Client: The target is a peptidase M15A C-terminal domain-containing protein from Synergistaceae.

Target sequence: MADLRRFKCRCCGECRMDPRYLKLFDALEDRWGPLRVTSGYRCQRHNRAVGGVAHSLHTKGLAADVACVKARQPELGEMAKALGFNQVVLYPMRGFVHLGVKT

Starting nanobody: QVQLQESGGGLVQPGGSLRLSCAASGRTSSRSIMSWFRQAPGKEREFVAVADSRKKTTFYADSVQGRFTVSRDDAKNTVYLQMNSLKPEDTAVYYCAILGLGGYVPFYIYWGQGTQVTVSA

Predicted complex (target, then binder):
Amino acid sequence: MADLRRFKCRCCGECRMDPRYLKLFDALEDRWGPLRVTSGYRCQRHNRAVGGVAHSLHTKGLAADVACVKARQPELGEMAKALGFNQVVLYPMRGFVHLGVKT
Amino acid sequence: QVQLQESGGGLVQPGGSLRLSCAASGRTSSRSIMSWFRQAPGKEREFVAVADSRKKTTFYADSVQGRFTVSRDDAKNTVYLQMNSLKPEDTAVYYCAILGLGGYVPFYIYWGQGTQVTVSA
């Protein structure tokens, strides 16, 4: 439970993360080192408030955004893809990487 | 450097089985992550399965969950993909990948040449 708190929705505190996603995220952190989650689960209300699309993986507990400096984002992205993340989007000027799993 | 050699592909009827092998040679580690990907004609390469030796865990794409099993023989630096209950949509070139540790971060990926799997009546 303590390791789930960083994935909580910022507006309501719910944390509906998919257990398989969490297993994959743990594998990534095991190889990469600690990751700071900047956005995890989003409830529908919060997702709308931040301009998220209606089918955002964040609303399904299948995505998280993690802080990552521009210079390291390509490396993190490639490692994530090789582990099974299939929606990986780099935001070099905003300092984070989106790590998602589409089903 | 690391070299990967896939084998075990072929033609099989729907419902059949195949076992793929991928042998790694060169500078490898029991801590390396070995994964399977596949690419059907005209489609992007997609993740299939991963064997993470450090966590002793496996992960599968939803499309193959329950039908495919990945395993690893660290002594032989070889990863296997047991593919059961094969469907025509499993037809693809299957690639092995290894996530190597270059002594520290930065990280790198090595890819095999691929092995063709065809599922056809």

Consultant: Every structure and outcome here is a computed prediction, untested by experiment.

Client: Numbering sequentially along each chain, the first candidate carries the binder mutations S32F/T58V/F107Y. How does it fare?

Consultant: Ser32 grazes target Arg31, Thr58 has no stable contact, and Phe107 in CDR3 rests on target Glu75 and Met79. The calculation disfavors this candidate. No reliable binding pose emerges, so the cause is unclear.

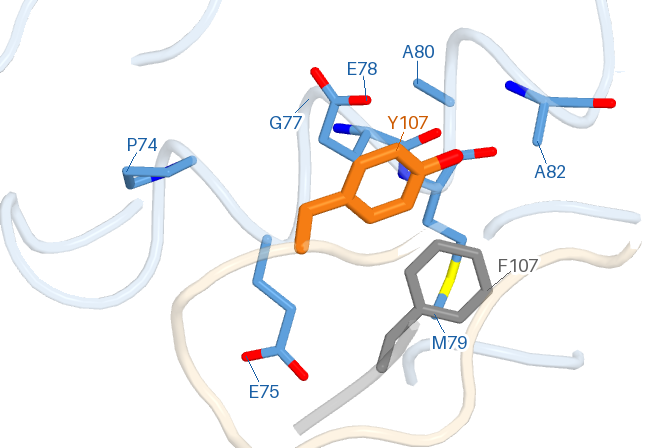
F107Y is overlaid on the earlier pose near target Glu75 and Met79, with the old side chain gray, the new one orange and target residues blue. In every panel, a dashed line is a polar contact in that particular model; the description keeps to bonds found in a majority of the models.

Client: What about T57E?

Consultant: Thr57, in CDR2, makes no lasting contact. Glutamate is a predicted loss, leaving the binder without a dependable placement. Its negative charge may be unwelcome near target Asp26 and Asp30.

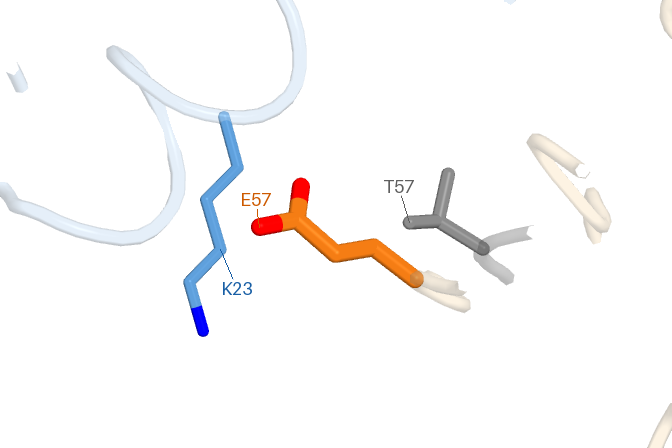
T57E is shown with target Lys23.

Client: And I33V/L99I/F107I?

Consultant: Ile33 lies against target Arg31 and Leu83, Leu99 against target Met79 and Ala82, and Phe107 against target Glu75 and Met79. The candidate underperforms in silico, with an uncertain pose. All three positions stay hydrophobic, which suggests that size and shape also matter.

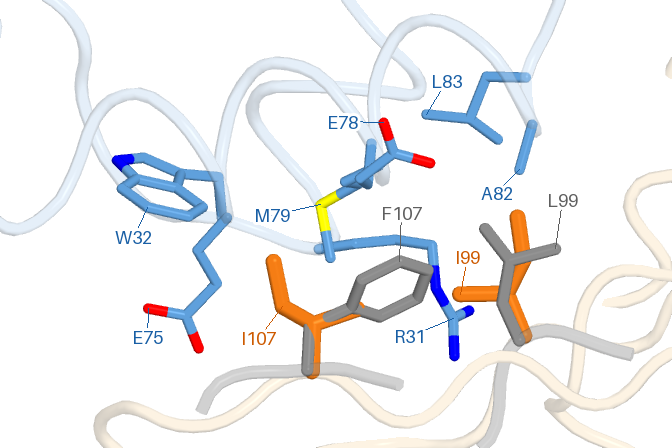
F107I and L99I appear with target Glu75, Met79 and Ala82.

Client: How does L99K/F107Y/I109R do?

Consultant: Leu99 and Phe107 share target Met79, while Ile109 covers target Glu78 and Ala82. The combination is predicted to be harmful. It yields no convincing complex, perhaps because charged side chains are costly to bury where hydrophobic ones sat.

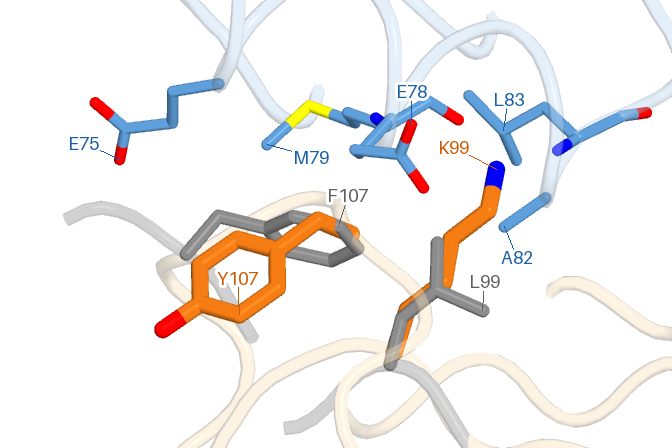
F107Y and L99K are overlaid on the earlier pose beside target Glu78, Met79 and Ala82.

Client: What happens with T57R?

Consultant: This again replaces the threonine that has no steady partner. It is a large predicted gain and becomes the baseline. Arg57 packs against target Asp26 and Ala27, forming a salt bridge to that aspartate and a hydrogen bond to its backbone. Binder Lys55 gives up its own bridge to target Asp26, and binder Asp52 no longer sits close to the like charge of target Asp30. Given the glutamate result, a long, positive side chain seems to suit this acidic patch.

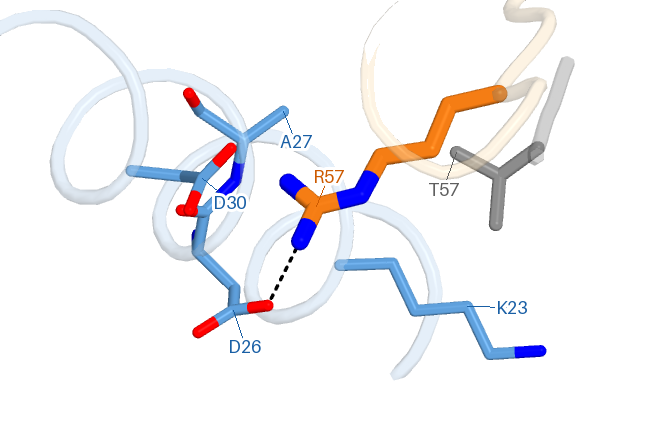
T57R is shown with target Asp26, Ala27 and Asp30.

Client: What does K55R/L101M/I109H do to that baseline?

Consultant: Lys55 now only brushes target Asp30, Leu101 skims target Arg31 and Met79, and Ile109 sits on target Glu78 and Ala82. The calculation strongly disfavors the set. Without a trustworthy pose, the contacts cannot say why.

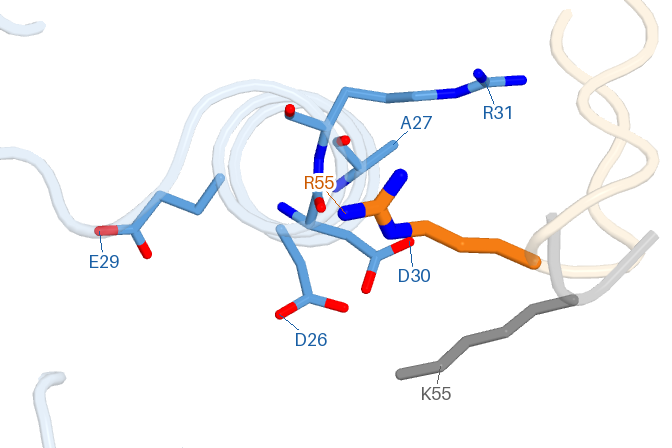
K55R is overlaid on the earlier pose near target Asp26 and Asp30.

Client: And I109H alone?

Consultant: The same isoleucine leaves target Glu78 and Ala82. This is expected to reduce affinity sharply, and the pose is again unresolved. A polar ring probably substitutes poorly for aliphatic packing. This mutation could account for the previous loss, though that does not clear its companions.

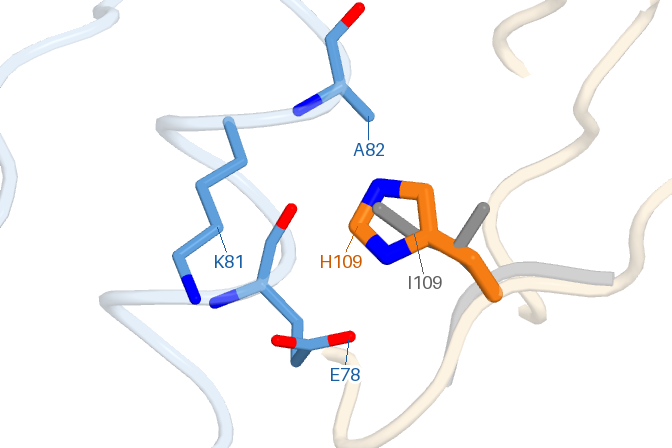
I109H is overlaid on the earlier pose beside target Glu78, Lys81 and Ala82.

Client: What about S35W/R54I/F107D?

Consultant: Ser35 hydrogen-bonds to the backbone of target Ala82. Arg54 does likewise with target Asp30 and leans on target Arg31, while Phe107 meets target Glu75 and Met79. The predicted loss is large, with no settled binding mode. Crowding by tryptophan, lost hydrogen bonds or an aspartate facing glutamate could each contribute.

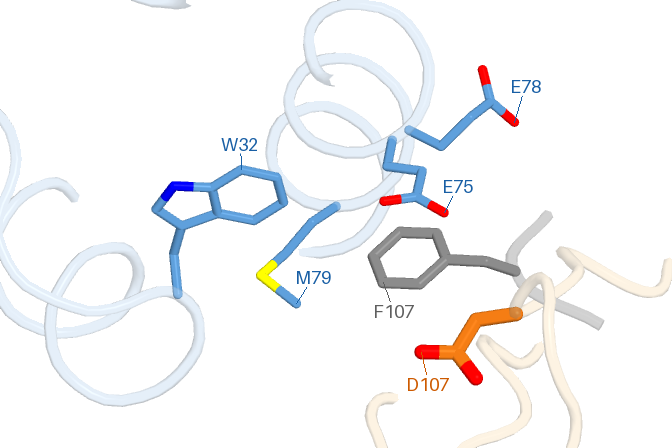
F107D is overlaid on the earlier pose near target Glu75, Glu78 and Met79.

Client: How does R57L/F59L/F107M compare?

Consultant: Arg57 holds target Asp26 and Ala27, Phe59 spans target Lys23, Leu24 and Ala27, and Phe107 covers target Glu75 and Met79. It underperforms badly in silico. Leu57, Leu59 and Met107 reach only target Lys23, Leu24 and Met79, respectively. Binder Lys55 regains its bridge to target Asp26, apparently too little to replace the arginine and the broad aromatic surfaces.

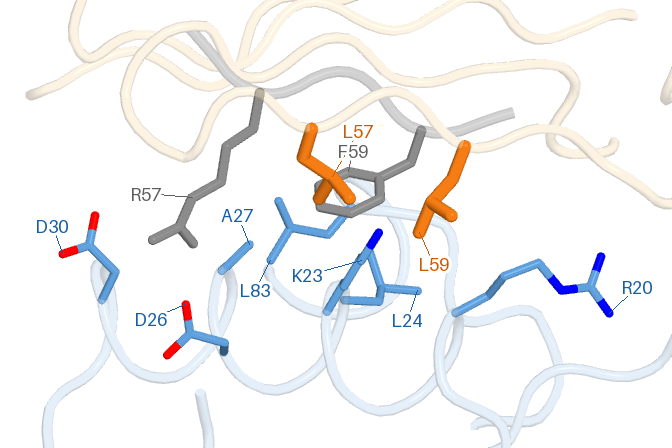
R57L and F59L appear with target Lys23, Leu24, Asp26 and Ala27.

Client: And L99V/L101H/F107V?

Consultant: Leu99 contacts target Glu78, Met79 and Ala82, Leu101 lightly touches target Arg31 and Met79, and Phe107 lies on target Glu75 and Met79. This is predicted to be very harmful. Val99 retains only target Ala82, His101 grazes target Met79, and Val107 keeps the ring's partners. Binder Arg57 also loses its hydrogen bond to the target backbone. The short valines may fill the interface less completely.

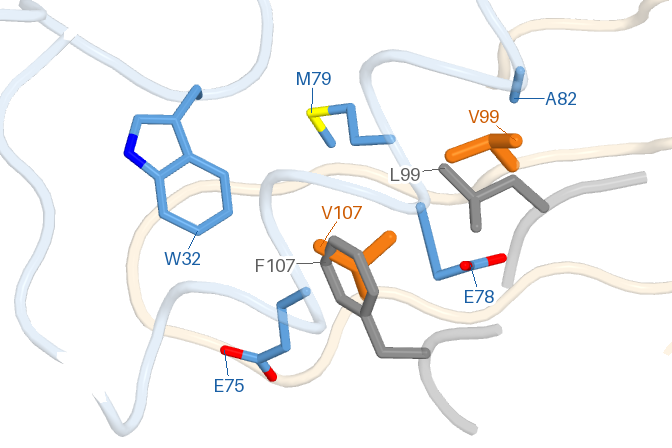
F107V and L99V appear with target Glu75, Met79 and Ala82.

Client: What comes of R54Y/F107Y/I109R?

Consultant: Arg54 engages target Asp30 and Arg31, while Phe107 and Ile109 line the target helix from Glu75 to Ala82. The candidate is heavily disfavored by the calculation and has no credible pose. Every candidate with F107Y loses, but always alongside other mutations, so the added hydroxyl remains only a suspect.

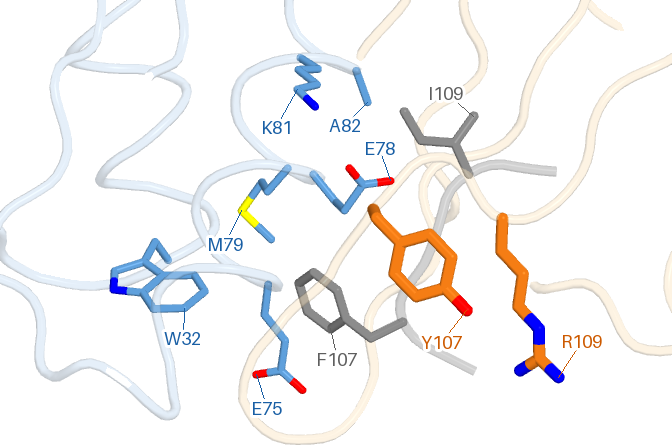
F107Y and I109R are overlaid on the earlier pose beside target Glu75, Glu78 and Ala82.

Client: How about R31D/V105S/P106R?

Consultant: Binder Arg31, in CDR1, makes a backbone hydrogen bond with target Arg31, but their positive charges lie close together. Val105 and Pro106 have no regular partners. This is expected to enhance affinity and becomes the baseline.

Asp31 forms a salt bridge with target Arg31, which also gains hydrogen bonds from binder Ser32 and Ser53. Ser105 and Arg106 merely brush target Glu75. Binder Arg57 loses its hydrogen bond to target Asp26, and binder Leu99 leaves target Glu78. Turning repulsion into attraction is a plausible reason for the gain, though R31D is not isolated.

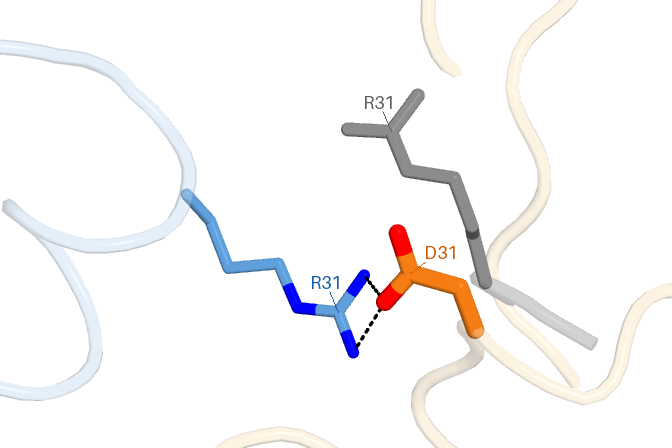
R31D is shown with target Arg31.

Client: What does K56S/L101M/G102S do?

Consultant: None of these three residues consistently touches the target in the current baseline. The candidate outperforms it in silico, so all three mutations carry forward. Met101 settles against target Arg31 and Met79, while both new serines remain unengaged. Binder Ser105 now packs against target Trp32 and makes a backbone hydrogen bond with target Arg72, and binder Arg106 forms a salt bridge with target Glu75. Flexible methionine may fit better, or the mutations may jointly reposition CDR3.

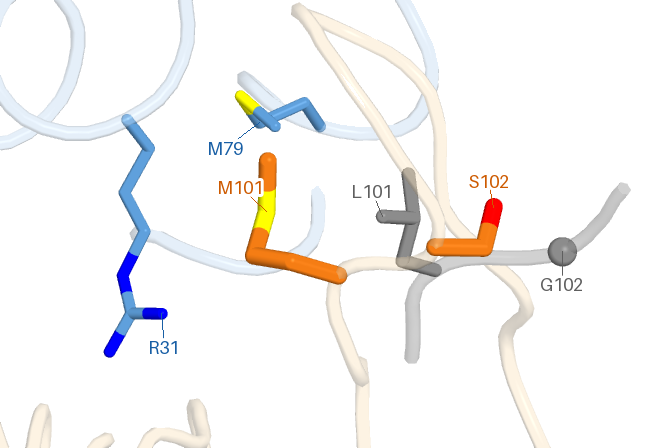
L101M and G102S appear with target Arg31 and Met79.

Client: And D31S/R57K/Y104F?

Consultant: Asp31 pairs with target Arg31, Arg57 now bridges to target Asp30 while resting on target Ala27, and Tyr104 skims target Trp32 and Pro34. A large predicted loss follows. Ser31 offers only a backbone hydrogen bond, Lys57 pairs with target Asp26 instead, and Phe104 has no steady contact. Target Arg31 also loses binder Ser32 and Met101. The missing acid may matter, and lysine may not reproduce arginine's reach, but the effects cannot be separated.

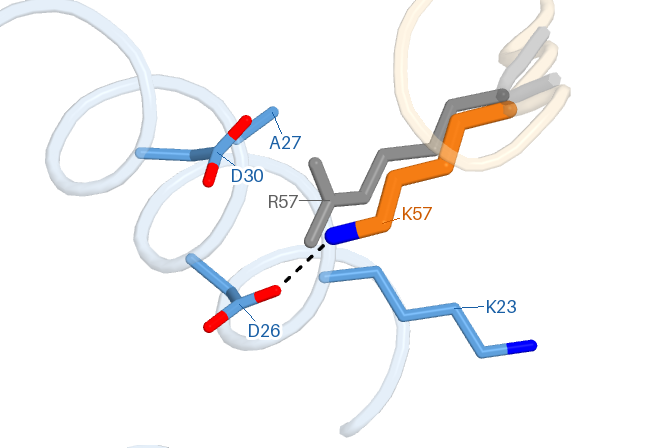
R57K is shown with target Asp26, Ala27 and Asp30.

Client: What about D31E/S32Y/F107P?

Consultant: Asp31 and Ser32 both hold target Arg31, and Phe107 spreads over target Glu75, Glu78 and Met79. The calculation disfavors this by a wide margin. Glu31 hardly contacts target Arg31 despite keeping the charge, although Tyr32 preserves the backbone hydrogen bond. Pro107 retains only target Glu75, and binder Met101 and Ser105 lose their packing. Proline may distort CDR3, and the acid's length may matter too.

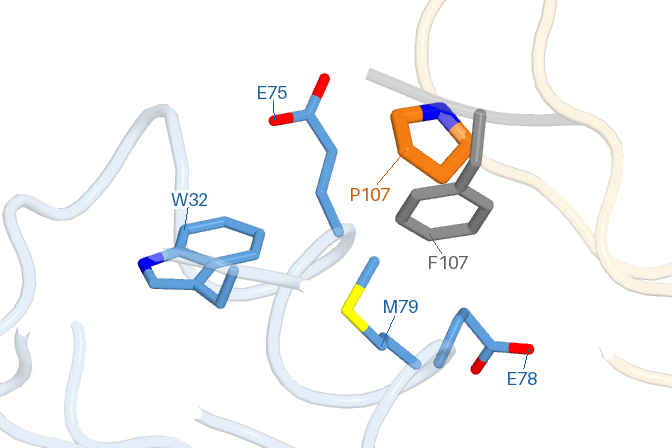
F107P is shown with target Glu75, Glu78 and Met79.

Client: How does S53I/R57V/F59I fare?

Consultant: Ser53 hydrogen-bonds to target Arg31, Arg57 engages target Ala27 and Asp30, and Phe59 covers target Lys23, Leu24 and Ala27. Affinity is expected to fall substantially. Ile53 disengages, Val57 touches only target Lys23, and Ile59 only target Leu24. Binder Asp31 loses its salt bridge, though binder Arg54 gains one with target Asp30. These branched hydrophobic residues probably sacrifice both polar pairing and aromatic coverage.

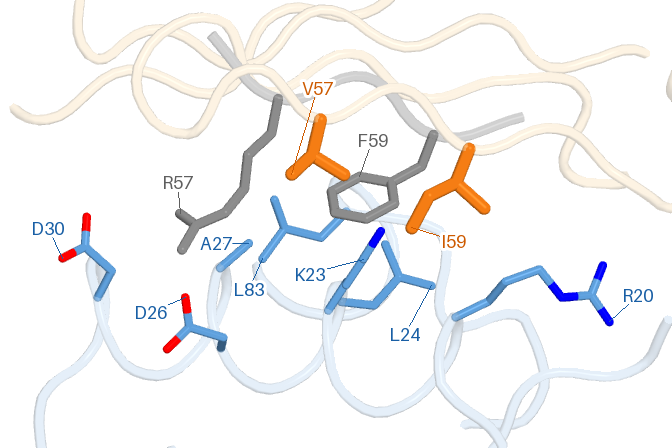
F59I and R57V appear with target Lys23, Leu24, Ala27 and Asp30.

Client: Which design is best overall?

Consultant: The one carrying R31D/K56S/T57R/L101M/G102S/V105S/P106R, a large predicted gain over the start with a confidently modelled interface.

Final sequence: QVQLQESGGGLVQPGGSLRLSCAASGRTSSDSIMSWFRQAPGKEREFVAVADSRKSRTFYADSVQGRFTVSRDDAKNTVYLQMNSLKPEDTAVYYCAILGMSGYSRFYIYWGQGTQVTVSA

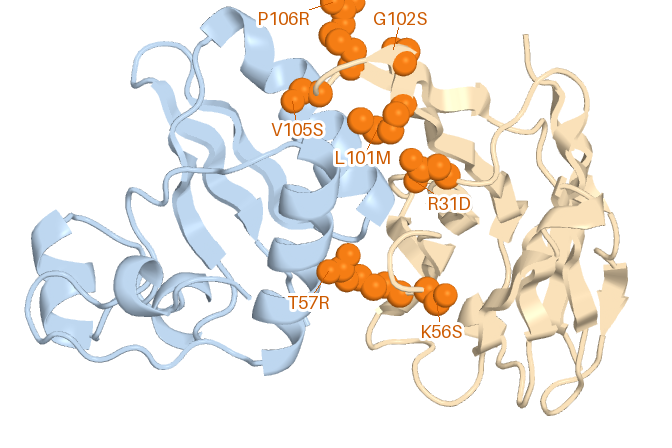
The whole final complex shows the target in pale blue and the binder in pale orange, with side chains that differ from the start as orange spheres.

Client: So what does this target want from a binder?

Consultant: The predictions favor matched charges around a hydrophobic center. The clearest case is arginine at binder position 57, facing target Asp26 and Asp30. With support only from combined mutations, they also favor binder Asp31 and Ser53 around target Arg31, binder Met101 against target Arg31 and Met79, and binder Arg106 beside target Glu75.

For packing, they favor keeping the binder's aromatic Phe59 and Phe107 and aliphatic Leu99 against the target helices. Binder Ile33, Phe37, Phe47 and Val50 cover the target's Ala82 to Gly84 stretch, where the small binder Ser35 bonds to the backbone.

They argue against glutamate at 57 and histidine at 109, even though Ile109 is not among the final design's main contacts. Less directly, they warn against shrinking the packing residues or assuming that similar side chains, such as lysine and arginine or glutamate and aspartate, are interchangeable.